# Side-chain substitutions in an antibody Fv against archaeal SRP19

A surface that mixes charged and nonpolar side chains poses a chemical problem: a binder must cover the nonpolar groups without stranding nearby charges away from water. The site examined here, on the archaeal signal recognition particle 19 kDa protein (SRP19), sets arginine, lysine and glutamate among phenylalanine and leucine. All structures and binding outcomes below are computed, and none is measured.

Target sequence: MARREYNDIILWPEYFDSGISRKKGRRVSKELSVTSPSCEDIFNVCRRLSLNPELEKGRAHPSRWYDPKGRVKVMKKFSKSETIIKVAKALSSRKK

Starting antibody Fv: VH: EVQLVESGGGLVKPGGSLKLSCAASGFPVNKRIMSWVRQSPEKRLEWVAEVNPGIGSTYYPDTLTGRFTISRDNAKNTLYLEMTSLRSEDTAMYYCASQSLQILYWGQGTLVTVSA VL: DIVMTQSPSSLAVSVGEKVTMSCRSSQSLLEEVINKNLLAWFQQKPGQSPKMLIYWASTRLSGVPDRFTGSGSGTDFTLTISSVQAEDLAVYYCKQSYSRPTFGGGTKLEIK

Predicted structure:
């Protein structure tokens, strides 16, 4: 019964968005990115990956405060970098 | 332990409305995926509504969109299913369900009968 | 939606016999990133609500007897009961959670 809000990972749609530069928040290569992913898409992927996600609409990535796209908070099961790659792979696998 | 207790079922005429309740204990309803699943007299199971943790995005089958509404009251720790424009094919046992990781917990159900 | 098809619709066996039932999906249920099939099996005894037996196609929940075995991958899945007991009288359902959840039509197991 570990409620560890300090250990949760925040996933922003910008992390995975092929239309966002790395300076503006993309955290994966363009080859692993997808066009305009929604926070709902990320939530559904995280659910399939058993990451216990929570959807937080209305939040904006710090680099893009003017364009709130929401975010997904997940339990930390892997490192943040590994989690981002797993989510990116799952997002892109069905869009091809 | 996790307990889910449904209520609000009954007999209703076609075109009528009902609101089902599911009182949850052992966990906060806004921290789990909560859903309604119904079972027809022919024993077929159908997922009819789902609300996600957090702010509560909802999902419905296309055939039920617009007629059924899932909601929750976090202060009462209760899940609801509001059903409108009821038809005879909506006759079923309605189960409340809660998902923790991979495990799905079911209540005992509440019977809805739609007949003239 | 992903269509789930179960067969047979019913069968009857004697205590101690082996039972095998099938569940097929219209699309693959494999989530490749975690290498898991998002398929679950449920048991519903007469007068009771369904209870989960197996998730990820082959992982038994704690407390589920070893005689219940789930197998299969992709679109074809099997539930096997190696030596049926009287208390196994139930309808068995498969369910996918790869997308919006859907259930198979069920397999009714009767004891002769």

Numbering is sequential along each chain and follows no antibody scheme. Each candidate is built on and compared with the template, meaning the best design so far.

## The heavy-chain loops around target Phe43 and Arg47

The first candidate combines heavy-chain Lys31Gly and Ile33Met. Lys31 has no persistent contact, while Ile33 rests against target Arg47. Together, the substitutions are predicted to destabilize the complex. Gly31 only grazes target Glu54 and Leu55, and Met33 only grazes Arg47. Looser packing on the arginine may contribute, but the two effects cannot be separated.

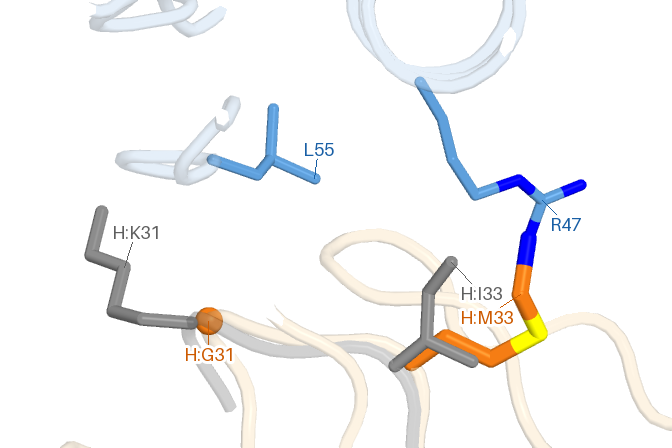
Heavy-chain Lys31Gly and Ile33Met near target Arg47 and Leu55, with the old binder laid onto the new pose, old side chains gray, new ones orange and target residues blue. Throughout, dashed lines are the polar contacts of just the one model drawn; a bond that most other predictions lack is treated as absent in the text.

Heavy-chain Asn52Asp alters a residue that lies against target Phe43. Once it is made, the modelled interaction is severely undermined. The Fv no longer has a reliable placement on the target. Aspartate is nearly the same shape as asparagine, so the likely cause is the cost of holding a negative charge against a nonpolar ring.

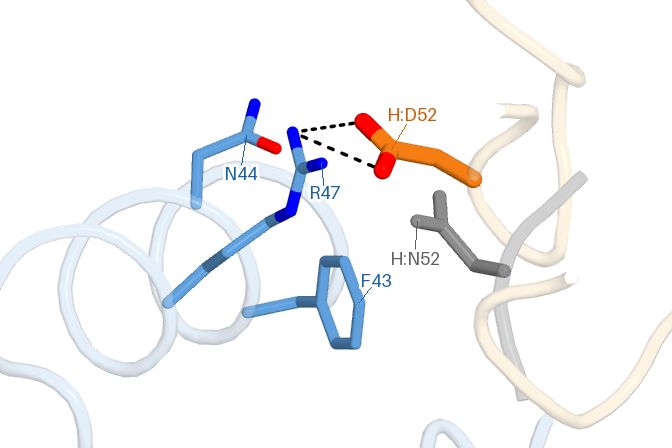
Heavy-chain Asn52Asp with target Phe43, Asn44 and Arg47.

Heavy-chain Ile55Ser is paired with Gln99Gly. Ile55 makes no lasting contact, and Gln99 brushes target Arg47. If the binder takes on both, its predicted engagement is roughly preserved. The pose changes, with a backbone hydrogen bond linking Ser55 to target Glu40 and Gly99 just reaching target Asn52. That shift obscures what either substitution does alone, and neither is kept.

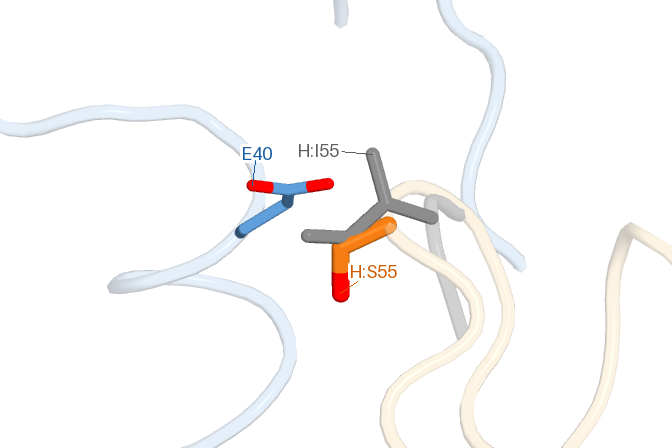
Heavy-chain Ile55Ser and target Glu40, with the old binder laid onto the new pose.

## Contacts from both chains

Heavy-chain Asn52Ile is combined with light-chain Val33Asp. Asn52 contacts target Phe43, and Val33 nestles among target Leu49, Lys86, Lys89 and Ala90. Checked in silico, the pair looks like a major downgrade, and no dependable pose emerges. Despite the two lysines, the valine's surroundings may be largely nonpolar, since lysine has a long hydrocarbon stem. An aspartate could fit poorly there, although this candidate alone cannot assign the loss.

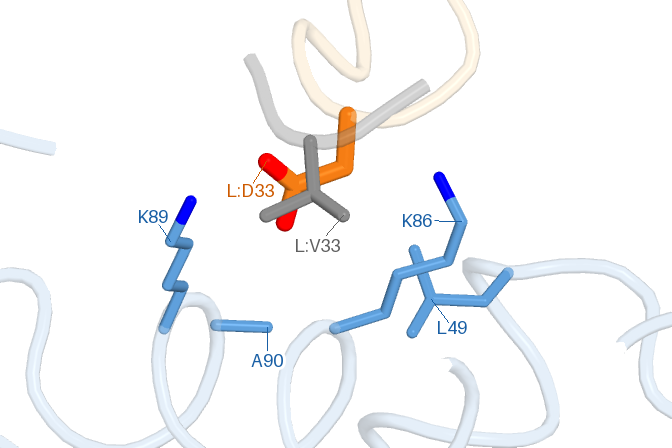
Light-chain Val33Asp with target Leu49, Lys86, Lys89 and Ala90.

Heavy-chain Ser57Asn enlarges a residue that just reaches target Leu55. The mutant is expected to bind about as avidly as the template. Asn57 sits more fully against Leu55, but a polar amide probably gains little from a leucine. Serine stays.

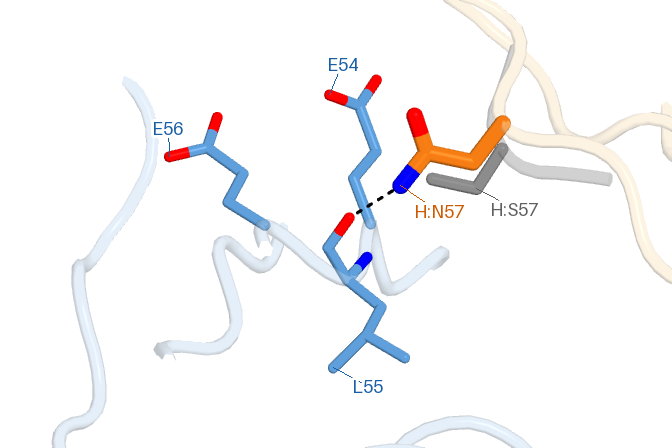
Heavy-chain Ser57Asn near target Glu54, Leu55 and Glu56, with the old binder laid onto the new pose.

Heavy-chain Asn30Tyr and Leu101Asn replace two residues without regular target contacts. The predicted outcome is an essentially unchanged complex. Neither new side chain finds a steady partner, which probably explains the indifference, and the starting design remains the template.

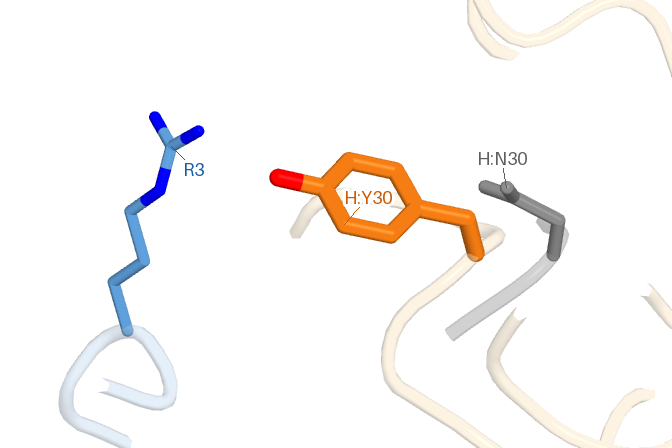
Heavy-chain Asn30Tyr with target Arg3.

## CDR-H2 and its neighbours near target Leu55

Heavy-chain Asn52Ile is next tested alone, replacing the amide beside target Phe43. Once it is made, the computed interaction is strengthened, and the candidate becomes the template. Ile52 contacts both Phe43 and target Leu55. A hydrocarbon side chain plausibly suits this patch better than an amide or a carboxylate, both of which give up water to sit there. The result also points to light-chain Val33Asp as the damaging member of the earlier pair.

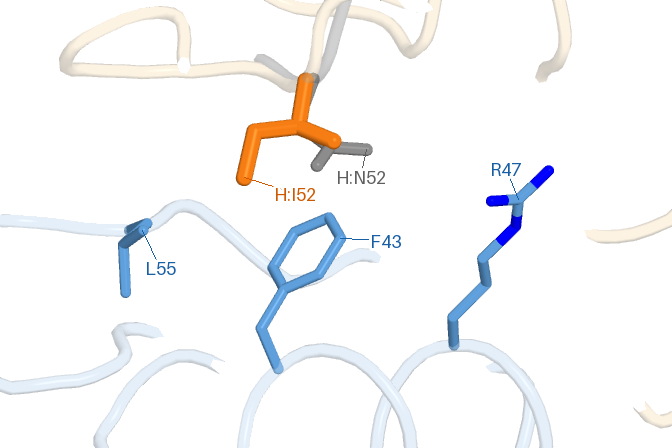
Heavy-chain Asn52Ile with target Phe43, Arg47 and Leu55.

Heavy-chain Ser57Leu comes with Ser100Tyr. Ser57 now lightly touches target Leu55 and Lys57, while Ser100 has no stable partner. If the binder takes on both, its engagement is predicted to be enhanced, so both enter the template. Leu57 lies against target Glu40 and Leu55, and Tyr100 against target Asn52. The larger side chains probably cover surface that the serines leave open, but their shares of the gain are unresolved.

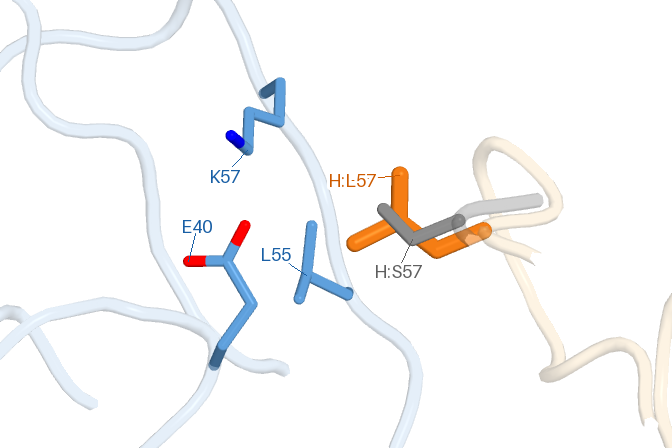
Heavy-chain Ser57Leu with target Glu40, Leu55 and Lys57.

Heavy-chain Tyr59Phe removes the hydroxyl from a ring in marginal contact with target Glu40. In silico, it looks about even with the template. Phe59 settles against Glu40 while heavy-chain Leu57 loses its contact with that residue, so one contact may simply replace another. Tyrosine is retained.

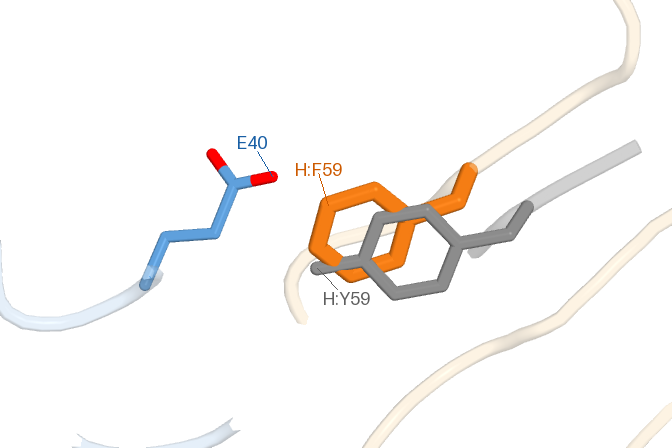
Heavy-chain Tyr59Phe with target Glu40.

Heavy-chain Lys31Tyr replaces a lysine that, in this template, forms a salt bridge with target Glu54 and lies near the like charge of target Lys73. The mutant is expected to bind less avidly than the template. Tyr31 only skims target Ala2, Glu5 and Asn52, although heavy-chain Leu101 gains contact with target Met75. The lost salt bridge apparently outweighs both that contact and any relief from repulsion.

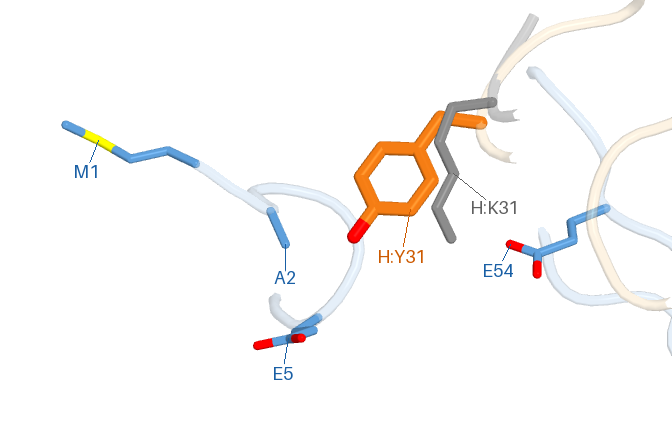
Heavy-chain Lys31Tyr with target Met1, Ala2, Glu5 and Glu54.

Heavy-chain Ile52Pro changes the residue covering target Phe43 and Leu55. The substitution leaves the predicted stability of the complex about the same and is not adopted. Pro52 keeps only the Phe43 contact, and heavy-chain Ile55 stops packing against target Leu55 and Lys57. The lost contacts do not show in the outcome, which suggests that nonpolar cover for Phe43 is the main requirement at position 52.

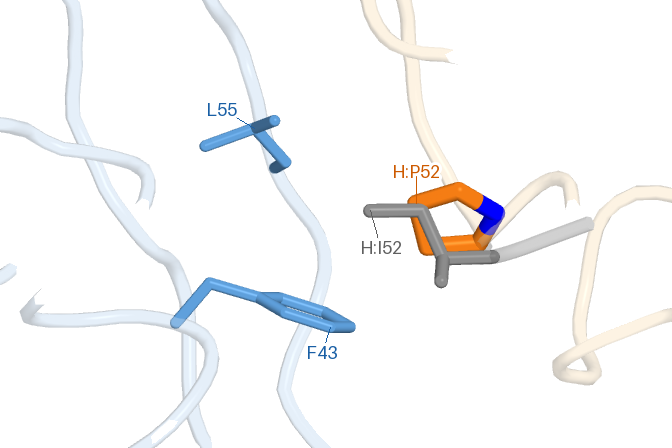
Heavy-chain Ile52Pro with target Phe43 and Leu55.

## CDR-L1 at target Arg48 and Leu49

Light-chain Ile34Phe and Leu38Glu replace residues resting on target Leu49 and Arg48, respectively. Once both are made, the modelled interaction is sharply weakened. Phe34 touches Leu49 and also target Phe78. Glu38 stays against Arg48 but forms no salt bridge, so it may bring a charge to the interface without compensation. Either substitution could be responsible.

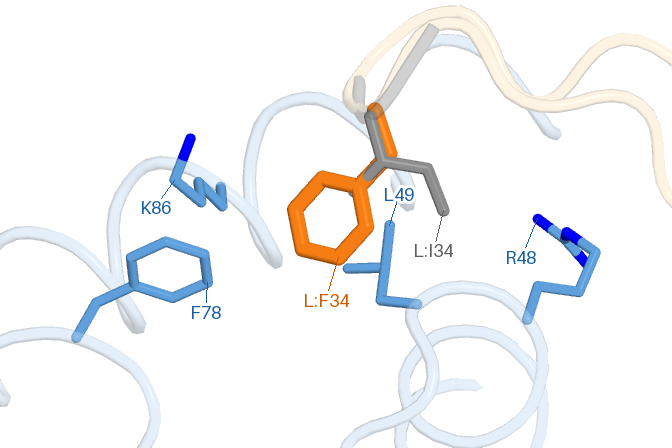
Light-chain Ile34Phe, from the paired candidate, with target Arg48, Leu49, Phe78 and Lys86.

Light-chain Ile34Phe is then made alone, at the same contact with target Leu49. If the binder takes it on, predicted engagement is again greatly impaired. Phe34 reaches target Leu49, Phe78 and Lys86, and heavy-chain Leu101 picks up target Met75. These added contacts do not explain the loss, though the rigid ring may be too bulky for the space. Ile34Phe is enough to account for the preceding result, leaving the effect of Leu38Glu unknown.

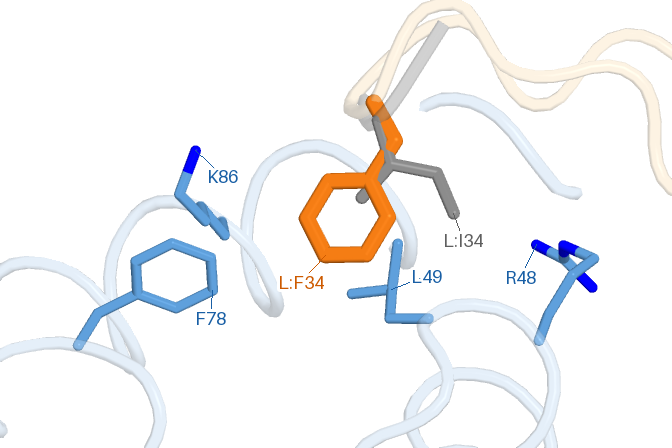
Light-chain Ile34Phe alone, with target Arg48, Leu49, Phe78 and Lys86.

## The tip of CDR-H2 along target residues 55 to 58

Heavy-chain Ile55Ser is now tested by itself. In this template, Ile55 lies against target Leu55 and Lys57 and shares a backbone-to-backbone hydrogen bond with Leu55. Checked in silico, the substitution looks like an upgrade, and it is carried forward.

Ser55 keeps that bond and the Lys57 contact, and adds a hydrogen bond to the Lys57 backbone. Heavy-chain Leu57 also gains contact with target Lys57, and heavy-chain Gln99 forms a hydrogen bond with target Arg47. A small polar residue probably fits the exposed backbone here better than a branched hydrocarbon. The earlier neutral result with Ser55 involved another template, another pose and an accompanying substitution.

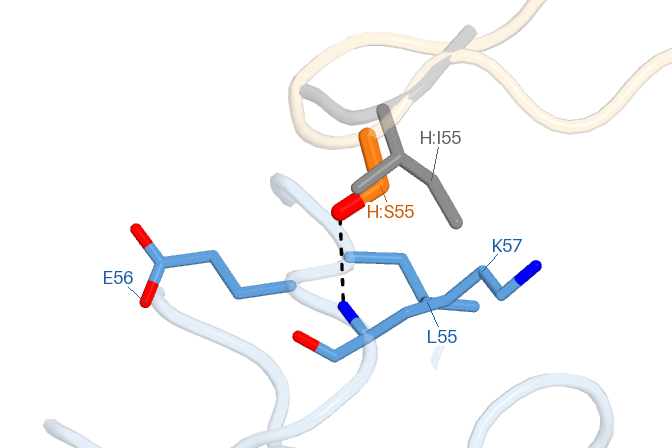
Heavy-chain Ile55Ser with target Leu55, Glu56 and Lys57.

Heavy-chain Ser55Glu replaces the serine that hydrogen-bonds to the backbone of target Leu55 and Lys57. The mutant is predicted to bind less avidly than the template. Glu55 keeps both bonds, adds one to the backbone of target Gly58 and presses against target Glu56 and Lys57. Heavy-chain Lys31 also packs against target Glu54. The contacts alone would suggest a gain, so the cost may lie in placing a larger, negative side chain beside Glu56.

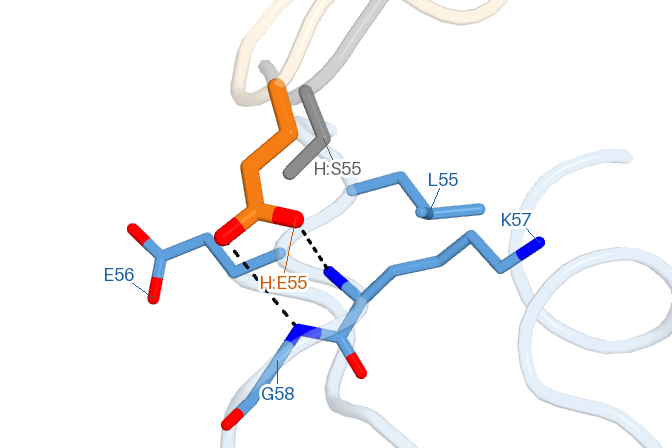
Heavy-chain Ser55Glu with target Leu55, Glu56, Lys57 and Gly58.

## CDR-H3 and the edges of the site

Heavy-chain Gln99Leu removes an amide that hydrogen-bonds to target Arg47. The computed outcome is a complex of much the same stability. Leu99 has no sustained contact, implying that the bond contributes little, perhaps because Arg47 already pairs with heavy-chain Glu50. Glutamine stays.

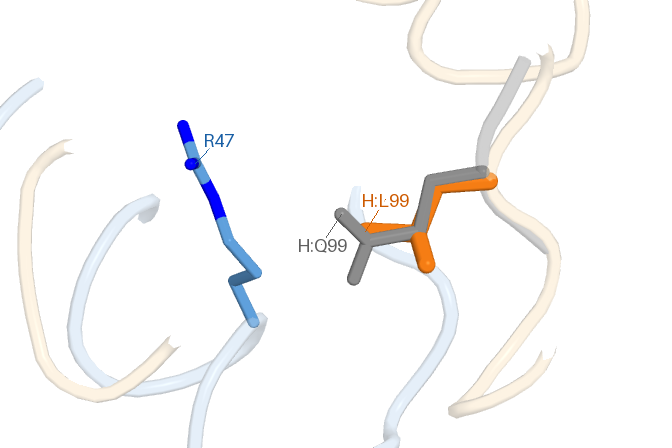
Heavy-chain Gln99Leu with target Arg47.

Heavy-chain Tyr100Asp replaces the ring resting on target Asn52. Once it is made, the predicted interaction is largely preserved. Asp100 holds no steady contact, and the bond from heavy-chain Gln99 to target Arg47 disappears. Tyr100 remains in the template but seems dispensable, which indirectly favors Ser57Leu as the source of their joint gain.

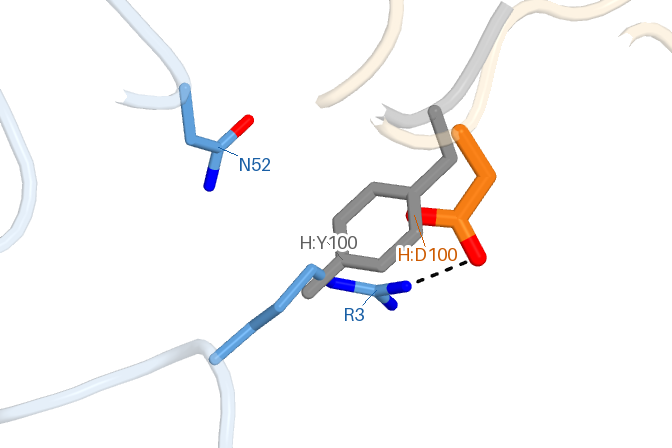
Heavy-chain Tyr100Asp with target Arg3 and Asn52.

Heavy-chain Leu57Lys is combined with light-chain Ser97Asp. Leu57 contacts target Glu40, Leu55 and Lys57, while Ser97 grazes target Arg48. If the binder takes on both, its engagement is expected to stay about level, and neither is kept. The new lysine maintains the leucine's contacts and adds a salt bridge to Glu40, while Asp97 remains at the fringe of Arg48. The lysine's stem may stand in for leucine, with the salt bridge offset by lost hydration or by the nearby target lysine.

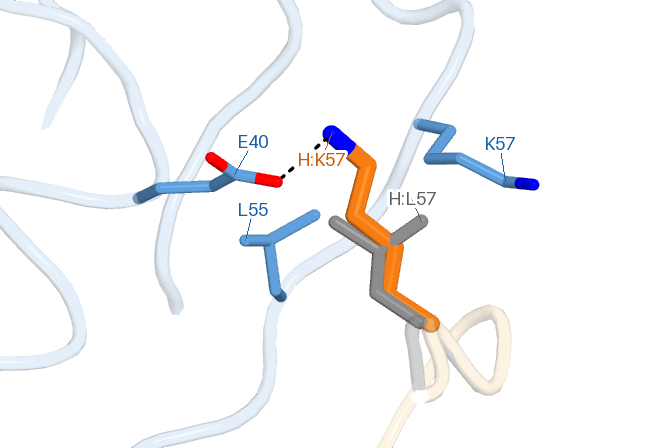
Heavy-chain Leu57Lys with target Glu40, Leu55 and Lys57.

## What the target asks of a binder

The best design carries heavy-chain Asn52Ile, Ile55Ser, Ser57Leu and Ser100Tyr, with the light chain unchanged. It is predicted to bind far better than the starting Fv, and its interface is modelled with confidence.

Final sequence: VH: EVQLVESGGGLVKPGGSLKLSCAASGFPVNKRIMSWVRQSPEKRLEWVAEVIPGSGLTYYPDTLTGRFTISRDNAKNTLYLEMTSLRSEDTAMYYCASQYLQILYWGQGTLVTVSA VL: DIVMTQSPSSLAVSVGEKVTMSCRSSQSLLEEVINKNLLAWFQQKPGQSPKMLIYWASTRLSGVPDRFTGSGSGTDFTLTISSVQAEDLAVYYCKQSYSRPTFGGGTKLEIK

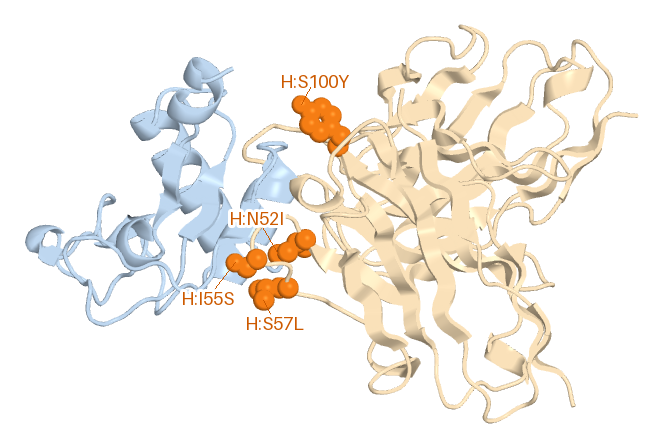
The final complex, with the target pale blue, the binder pale orange and side chains that differ from the start shown as orange spheres.

On the heavy chain, the predictions favor a nonpolar residue at position 52 over target Phe43, where isoleucine and proline perform alike. Position 55 does best with a small, neutral hydrogen-bonding side chain along the target backbone. Position 57 appears to suit a longer hydrocarbon segment against target Leu55, though that evidence comes from paired substitutions. Lys31 is worth keeping for its salt bridge to target Glu54. Ile33 and Glu50 engage target Arg47, and Pro53 and Gln102 hydrogen-bond to target Leu55 and Ser50, but none is tested alone. Positions 59, 99 and 100 tolerate the changes tried.

On the light chain, the predictions favor keeping the aliphatic Val33 and Ile34 against target Leu49, beside the contacts that Glu31, Leu38 and Tyr98 make with target Arg48. They argue against acidic residues at heavy-chain 52 and 55 and probably light-chain 33, and against aromatic rings at heavy-chain 31 and light-chain 34. Across this site, matching each side chain's size and polarity to its surroundings appears to matter more than adding contacts.